Reshaping a nanobody against an HPr phosphocarrier protein

The target, an HPr family phosphocarrier protein from Atopobiaceae: MAEKSFQYMVTDAAGLHARPASDLSKFAKSLGSKVTLVKGDKRVDAKSVLMIMAAGVSQGNTVTFEVSGDDAEREAAELEEFCKQNL

The starting nanobody, numbered sequentially along the chain: EVQLVESGGGLVQTGDSLRLSCAASGSTFGIFAMAWFRQAPGKQRELVARVTSSGLTGYADFAKVRFTISRDTAKQTVYLQMSSLRPEDTAVYYCAVFKGGDWYWGQGTQVTVSS

Predicted complex (target, then binder):
């Protein structure tokens, strides 16, 4: 079981609420790995739109994505590309 | 609206190879990823392989050795090369694109692998 994490500063004006949260959860669901969004003390399932919004991420906040699974390295790279292009 | 046209499905024997194609047309701006999914009768649809706009690829465990996804960006076309086919690969194979925060699906192409 491999693990890979990366940090990302959210640039979308809505932070990780509403549409950005929905977009993230829908892409993350296509990944086989477990994906955890970390903001401060909060650790939430990035495949759940409700959990993403509960993390309270605003524009300019930096979050950590923790990706865990046999394909974690590849899937973390895909998720980071997604963030840069969509968040 | 994006339109997806799959081709290349059919009936083959165990051990055969088959190449699926899918062309995206219409509103293709903003496609982040193209992928193949499959659905066998009575089962949930599952990812086979995915390729992102920069060319990063991901595969389901059952596909890592036997299947290869590739993308022709100029033609907005994605391919799935399947080899060493087994009866359990029998399914409807769906082309999909991730655009605008959601997955869009083709009509699917039947692949049937006989023993």

Nothing here has been measured: every structure and every effect on binding is a prediction.

Could alanine in place of Phe32 and glycine in place of Ser53 wreck binding? The nanobody's Phe32, in CDR1, rests against the target's Phe27, Glu81, Phe82 and Gln85, while Ser53, in CDR2, hydrogen-bonds to Glu81 and Gln85. Yes, predicted binding is far worse, with no reliable bound arrangement. Stripping both side chains probably leaves this helical patch with too little to hold. The starting design remains the baseline.

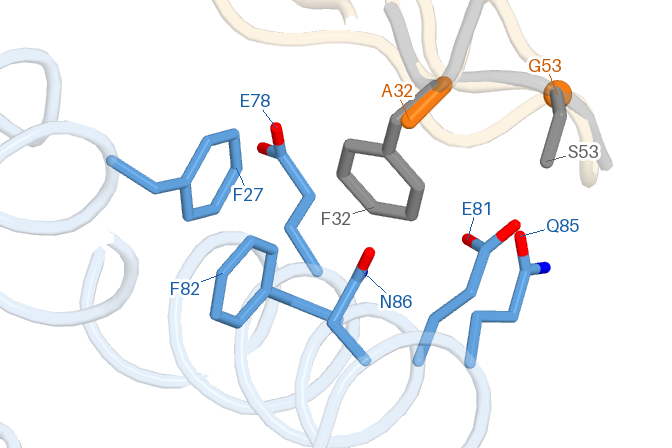
Ala32 and Gly53, overlaid on the baseline pose near the target's Phe27, Glu81, Phe82 and Gln85, with old side chains gray, new ones orange and target residues blue. In every panel, a dashed line is a polar contact in that particular model; only those that persist from model to model count as bonds in the text.

Is a variant with asparagine in place of Gly30, valine in place of Gly58 and asparagine in place of Asp102 a weaker or stronger partner? Gly30 has no steady contact, Gly58 grazes the target's Glu78, and Asp102, in CDR3, leans on the target's Lys26 in a salt bridge. Stronger, the prediction says, and all three swaps enter the baseline. Val58 brushes the target's Asp71, Arg74, Glu75 and Glu78, Asn102 hydrogen-bonds to Lys26, and Asn30 stays clear. The nanobody's Arg50 loses contact with the target's Phe27. These modest shifts don't clearly explain the gain, but the salt bridge looks dispensable.

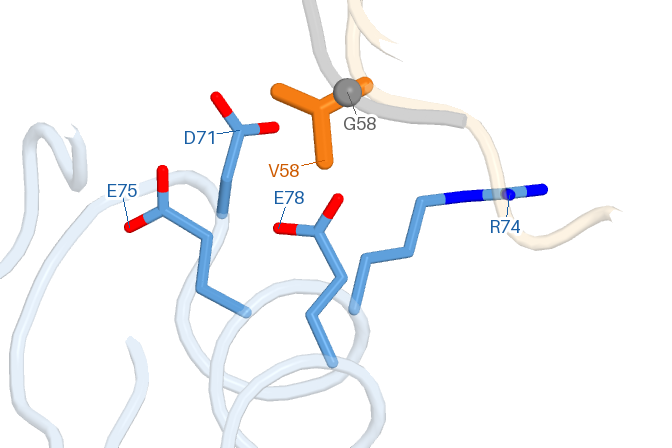
Valine in place of Gly58, beside the target's Asp71, Arg74, Glu75 and Glu78.

What happens to the bound state with tyrosine in place of both Ser53 and Phe98, and serine in place of Gly100? Ser53 bonds to the target's Glu81 and Gln85; in CDR3, Phe98 nestles against the target's Lys26, Phe27 and Phe82, and Gly100 skims its Asp23. The modelled complex is severely destabilised and never settles into a convincing position. A hydroxyl at 98 may suit those aromatic neighbours poorly, though the bulk at 53 could also be responsible.

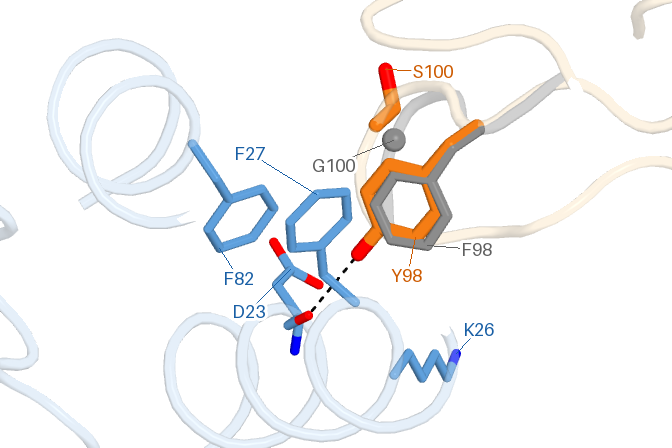
Tyr98 and Ser100, with the target's Asp23, Lys26, Phe27 and Phe82.

Should we worry about serine in place of Phe29, lysine in place of Ser53 and glycine in place of Val58? Phe29 has no lasting contact, Ser53 bonds to the target's Glu81 and Gln85, and Val58 lightly meets its Asp71, Arg74, Glu75 and Glu78. No, predicted binding is about the same, and the baseline stands. Ser29 stays clear, Lys53 only grazes Glu81 and Gln85, and Gly58 skims Glu78. The nanobody's Arg50 regains the target's Phe27, and its Trp103 bonds to the backbone of the target's Lys26, so losses and gains may cancel.

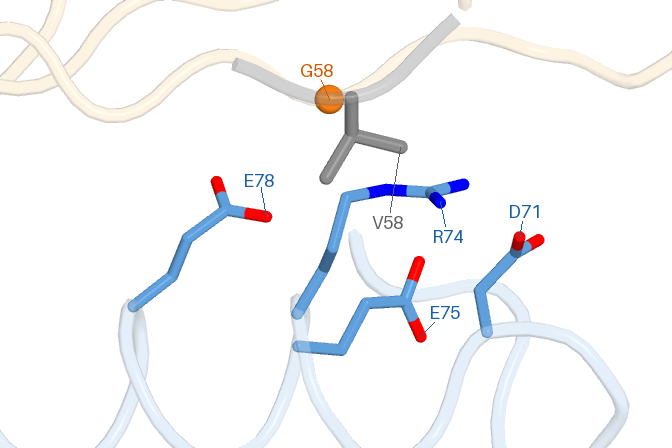
Glycine in place of Val58, near the target's Asp71, Arg74, Glu75 and Glu78.

Do glutamate in place of Arg50, threonine in place of Leu56, aspartate in place of Tyr59 and serine in place of Gly101 weaken or strengthen the pairing? In CDR2, Arg50 forms salt bridges with the target's Glu75 and Glu78 and bonds to its Ser30 backbone, while Leu56 covers its Ala77 and Glu78. Tyr59 brushes the target's Asp71, and Gly101 its Asp23 and Lys26. The predicted pairing is far weaker, with no dependable placement. New negative charges facing an acidic surface are the likeliest cause.

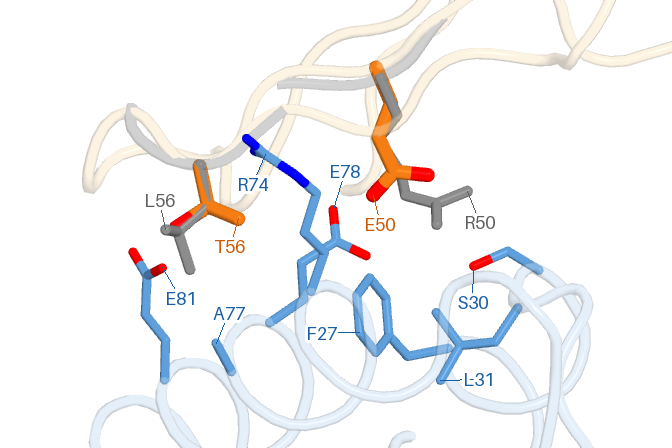
Glu50 and Thr56, overlaid on the baseline pose near the target's Ser30, Ala77 and Glu78.

How is the complex affected by tyrosine in place of Phe32 and phenylalanine in place of Thr52? Phe32 sits among the target's Phe27, Glu81, Phe82 and Gln85, and Thr52 touches its Glu78 and hydrogen-bonds to Glu81. The complex is predicted to be far less stable, and its geometry becomes uncertain. Phenylalanine cannot supply threonine's hydroxyl bond, and enlarging both residues may crowd the helix.

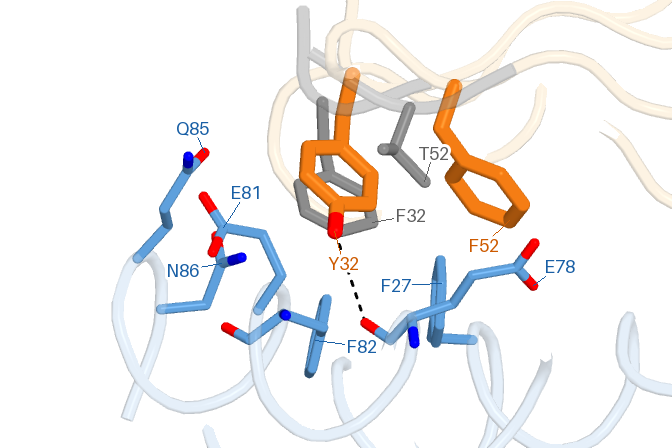
Tyr32 and Phe52, with the target's Phe27, Glu78, Glu81 and Phe82.

Might glycine in place of Ser53, proline in place of Leu56 and arginine in place of Tyr59 harm binding? Ser53 bonds to the target's Glu81 and Gln85, Leu56 lies over its Ala77 and Glu78, and Tyr59 skims its Asp71. Yes, binding is predicted to worsen. Gly53 and Pro56 lose touch with the target, and Arg59 only grazes Asp71. The nanobody's unchanged Ser54 also loses its hydrogen bonds to Glu81, suggesting that flexible glycine and rigid proline have reshaped the loop.

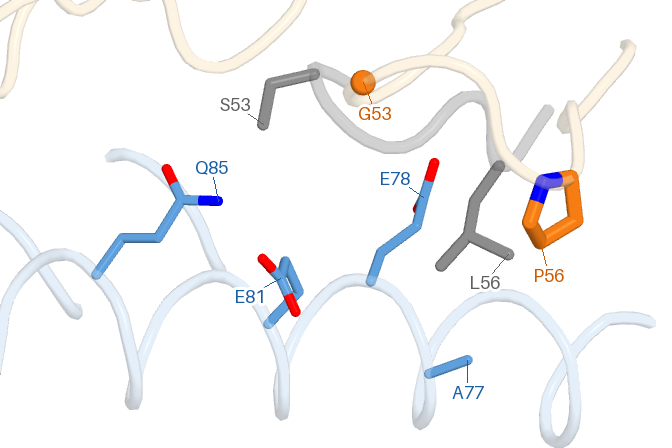
Pro56 and Gly53, beside the target's Ala77, Glu78, Glu81 and Gln85.

Is the nanobody a weaker or stronger partner with glutamate in place of Arg50, lysine in place of Ser54 and isoleucine in place of Val58? Arg50 pairs with the target's Glu75 and Glu78, Ser54 holds its Glu81 through backbone and side chain, and Val58 lightly contacts the same helix. Much weaker, by prediction, with no trustworthy complex. Charge reversal at 50 is again a suspect, and lysine is probably too long to copy serine's close grip.

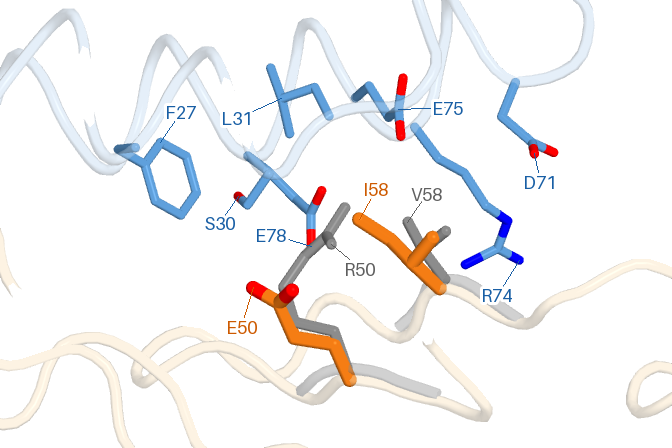
Glu50 and Ile58, overlaid on the baseline pose near the target's Arg74, Glu75 and Glu78.

What is the impact of phenylalanine in place of Leu56, glycine in place of Thr57, alanine in place of Val58 and leucine in place of Gly100? Leu56 covers the target's Ala77 and Glu78, Thr57's backbone bonds to its Arg74, Val58 brushes that same stretch, and Gly100 skims its Asp23. The computed bound state is heavily destabilised and has no clear arrangement. Rewriting consecutive CDR2 residues may disturb their fit along the helix, though no one swap can be blamed.

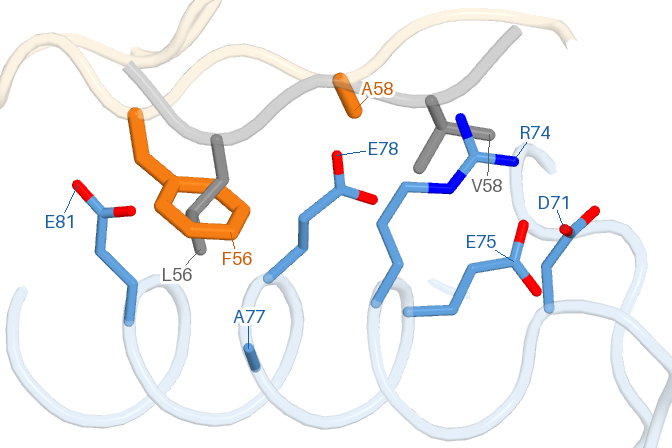
Phe56 and Ala58, with the target's Arg74, Ala77 and Glu78.

Is there a risk in asparagine in place of Ser54 and tyrosine in place of both Val58 and Phe98? Ser54 bonds to the target's Glu81, Val58 grazes its Glu78 and nearby residues, and Phe98 meets its Lys26, Phe27 and Phe82. Yes, expected binding falls sharply, and the nanobody finds no secure position. Every swap adds bulk, so crowding is plausible. Tyr98 has now featured in two large setbacks, though never alone.

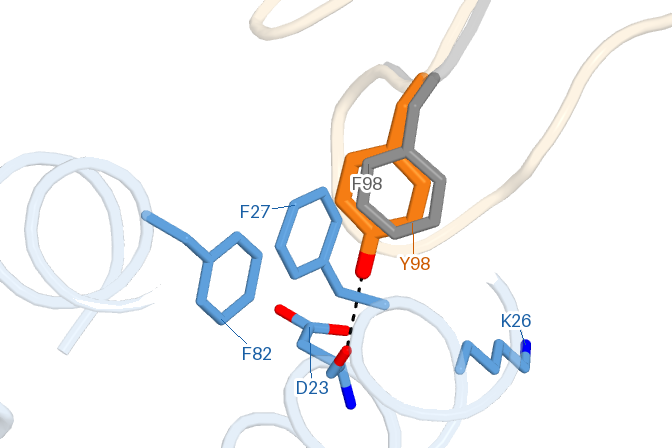
Tyrosine in place of Phe98, beside the target's Lys26, Phe27 and Phe82.

Do histidine in place of Phe32 and lysine in place of Trp103 loosen or tighten the hold? Phe32 lies against the target's Phe27, Glu81, Phe82 and Gln85, and Trp103 against its Ser30. The predicted hold is far looser, with no credible docking. Histidine is smaller and more polar than phenylalanine, probably a poorer match for the target's rings, and lysine lacks tryptophan's broad face.

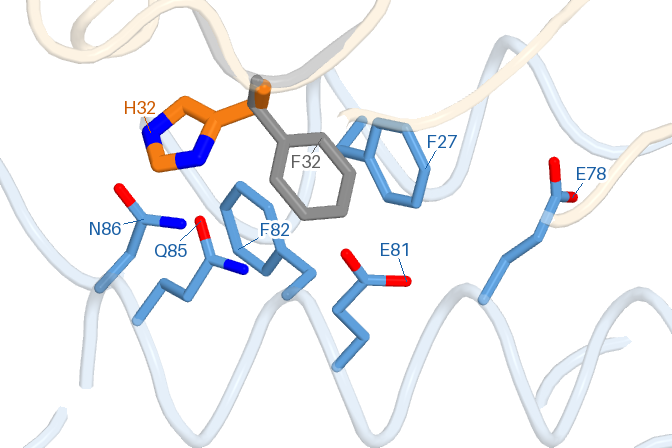
His32, overlaid on the baseline pose near the target's Phe27, Glu81, Phe82 and Gln85.

How does the bound state respond to tryptophan in place of Thr57 and glutamine in place of Phe98? Thr57's backbone bonds to the target's Arg74, and Phe98 spans its Lys26, Phe27 and Phe82. It is greatly destabilised in the prediction. Trp57 rests against Arg74 without the hydrogen bond, and Gln98 keeps only Phe27. Losing both a polar anchor and a hydrophobic ring likely explains the drop.

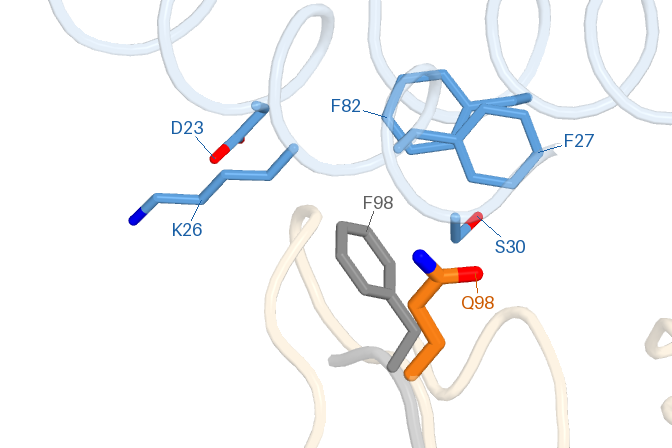
Glutamine in place of Phe98, with the target's Lys26, Phe27 and Phe82.

Could tryptophan in place of Met34, tyrosine in place of Leu56, glycine in place of Val58 and glutamate in place of Lys99 spoil binding? Met34 and Lys99 make no steady target contact, Leu56 covers the target's Ala77 and Glu78, and Val58 skims that helix. Yes, modelled binding is far worse, and no firm pose emerges. Gly58 was tolerated earlier, which points toward the others. Position 34 usually faces a nanobody's core, where tryptophan could distort the loops.

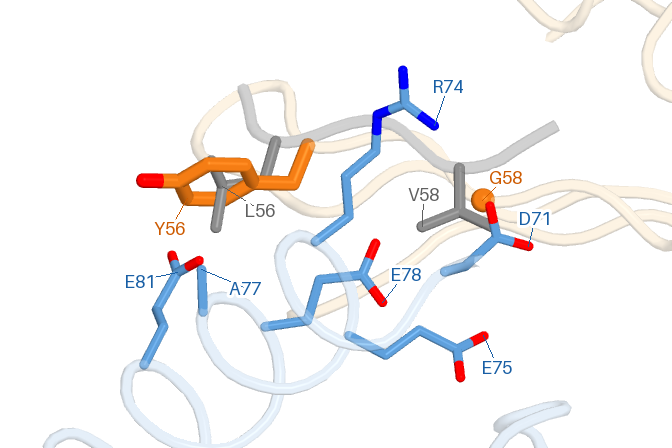
Tyr56 and Gly58, near the target's Arg74, Ala77 and Glu78.

Is a variant with lysine in place of Ser53 and serine in place of Tyr59 weaker or stronger? Ser53 hydrogen-bonds to the target's Glu81 and Gln85, and Tyr59 brushes its Asp71. Stronger, according to the prediction, and both swaps join the baseline. Lys53 merely grazes Glu81 and Gln85, and Ser59 makes no steady contact, so the contacts don't explain the gain. A positive charge near the acidic helix may help, but Lys53 also appeared in a trial with no net change.

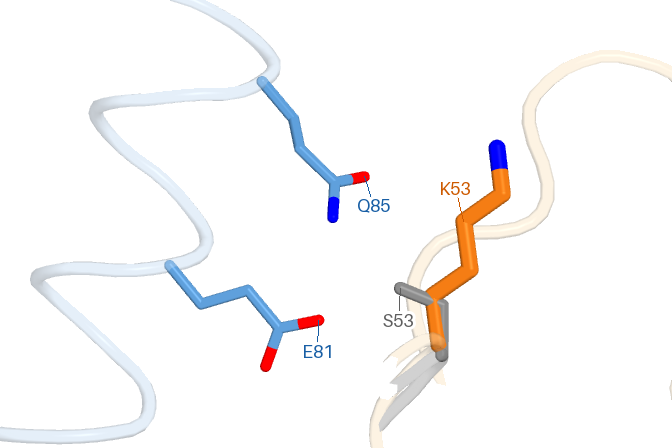
Lysine in place of Ser53, beside the target's Glu81 and Gln85.

What do glycine in place of Val58, histidine in place of Gly100, tryptophan in place of Asn102 and serine in place of Trp103 do to the complex? Val58 now rests on the target's Glu78, Gly100 skims its Asp23, Asn102 bonds to its Lys26, and Trp103 lies on its Ser30. The predicted complex is stabilised, and all four swaps enter the baseline. His100 presses against the target's Arg19 and Asp23 and hydrogen-bonds to Asp23. Trp102 takes over Ser30 as Ser103 lets go, and Gly58 brushes the target's Arg74 and Glu78. The wider CDR3 footprint plausibly outweighs a like-charge approach of the nanobody's Asp61 to the target's Asp71.

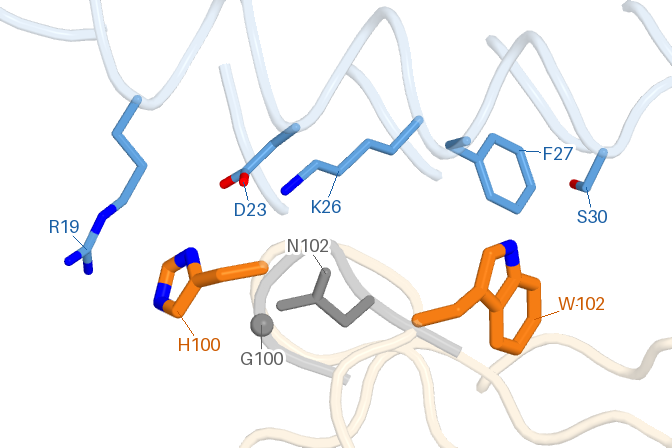
His100 and Trp102, with the target's Arg19, Asp23, Lys26 and Ser30.

Should arginine in place of Phe32, asparagine in place of Ser54 and isoleucine in place of Trp102 concern us? Phe32 contacts the target's Phe27, Glu81, Phe82 and Gln85, Ser54 bonds to its Glu81, and Trp102 covers its Ser30. Yes, predicted binding drops steeply, leaving no reliable pose. Despite the acid nearby, a charged arginine probably fits poorly against the target's rings, and the other swaps disturb established contacts too.

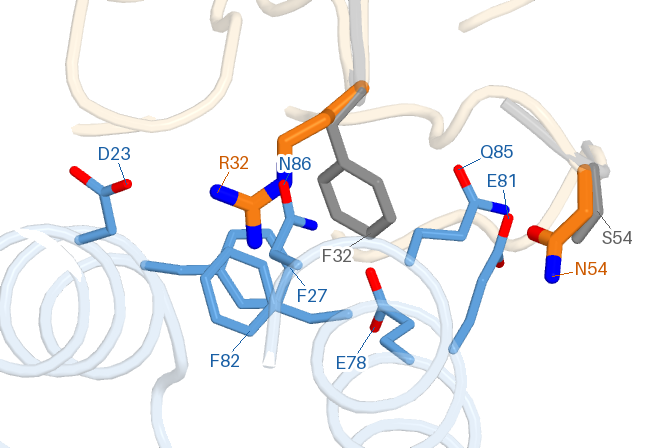
Arg32 and Asn54, overlaid on the baseline pose near the target's Phe27, Glu81 and Phe82.

Does tyrosine in place of both Phe32 and Leu56 make a weaker or stronger partner? Phe32 meets the target's Phe27, Glu81, Phe82 and Gln85, and Leu56 its Ala77 and Glu78. Far weaker, the prediction says. Tyr32 bonds to the Phe82 backbone but leaves Glu81, which Tyr56 now reaches. The nanobody's Leu47 and Arg50 settle against the target's Ser30 and its Lys53 bonds to Gln85, while its Ser54 loses the backbone bond to Glu81. The larger rings may shift the interface into a poorer fit despite the new contacts.

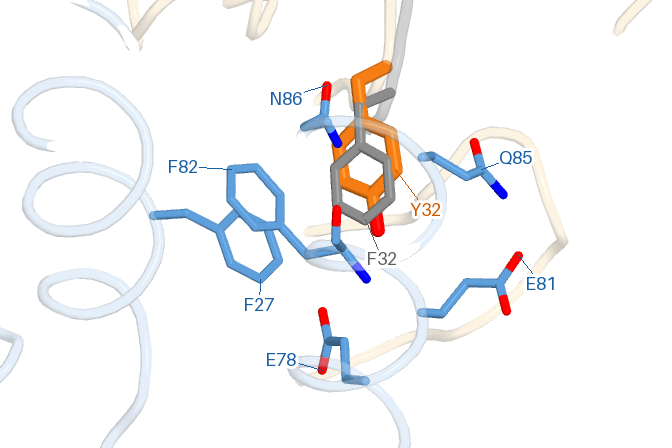
Tyrosine in place of Phe32, among the target's Phe27, Glu81, Phe82 and Gln85.

How does the bound state fare with tyrosine in place of Phe32 and lysine in place of both Arg50 and Thr57? Phe32 adjoins the target's Phe27 and Phe82, and Thr57's backbone bonds to its Arg74. Arg50 bridges the target's Glu75 and Glu78, bonds to its Ser30 backbone and now touches its Leu31. The computed complex is badly destabilised, with no settled orientation. Lysine keeps the charge at 50 but may not match arginine's branched bonding, and Tyr32 is again a suspect.

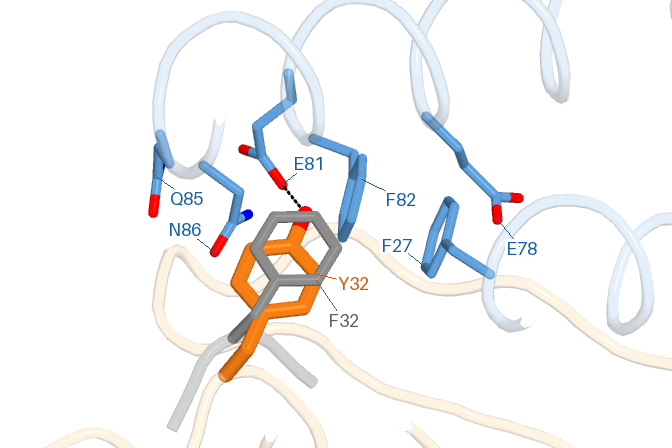
Tyrosine in place of Phe32, near the target's Phe27, Glu81, Phe82 and Gln85.

Might leucine in place of Phe32, lysine in place of Arg50, proline in place of Ser54 and asparagine in place of Leu56 undermine binding? Phe32 touches the target's Phe27 and Phe82, Arg50 pairs with its Glu75 and Glu78, Ser54 bonds to its Glu81, and Leu56 covers its Ala77 and Glu78. Yes, binding is predicted to be far worse, with no convincing complex. Proline has neither the backbone hydrogen nor the hydroxyl that serine offers, and the other swaps probably compound that loss.

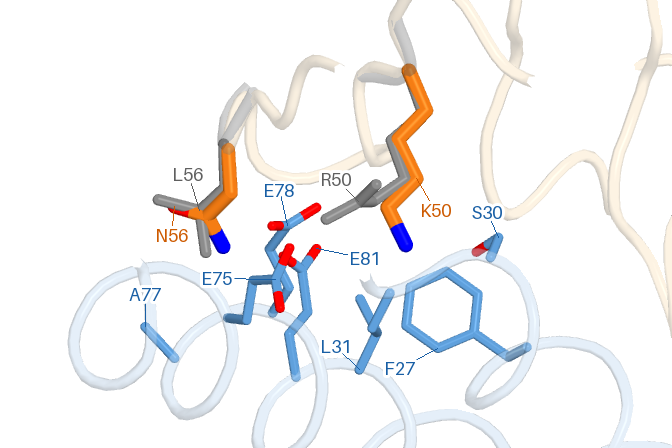
Lys50 and Asn56, overlaid on the baseline pose near the target's Ser30, Glu75, Ala77 and Glu78.

The best design carries Asn30, Lys53, Ser59, His100, Trp102 and Ser103, with position 58 back to glycine. It is predicted to bind far better than the start, though its modelled interface is only moderately certain.

Its sequence: EVQLVESGGGLVQTGDSLRLSCAASGSTFNIFAMAWFRQAPGKQRELVARVTKSGLTGSADFAKVRFTISRDTAKQTVYLQMSSLRPEDTAVYYCAVFKHGWSYWGQGTQVTVSS

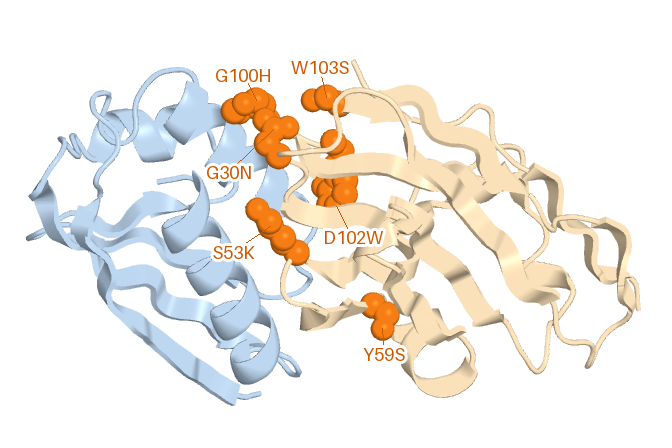
The final complex, with the target pale blue, the nanobody pale orange and side chains that differ from the start as orange spheres.

Because swaps always came in groups, what this target wants has to be inferred. The predictions favor phenylalanines at nanobody positions 32 and 98, against the target's Phe27 and Phe82. Along the target's acidic helix they favor Arg50 for Glu75 and Glu78, small hydroxyl-bearing Thr52 and Ser54 for Glu81, and Leu56 over Ala77 and Glu78. Thr57's backbone bond to the target's Arg74 and a salt bridge from the nanobody's Lys64 to the target's Asp71 complete that side.

The room to explore appears to lie at nanobody positions 53, 58 and 59 and in CDR3, where the favored combination puts histidine at 100 against the target's Arg19 and Asp23, and tryptophan at 102 over its Ser30. The predictions argue against replacing either phenylalanine, even with tyrosine, against glutamate or lysine at 50, and against bulky residues or proline at 52, 54 and 56.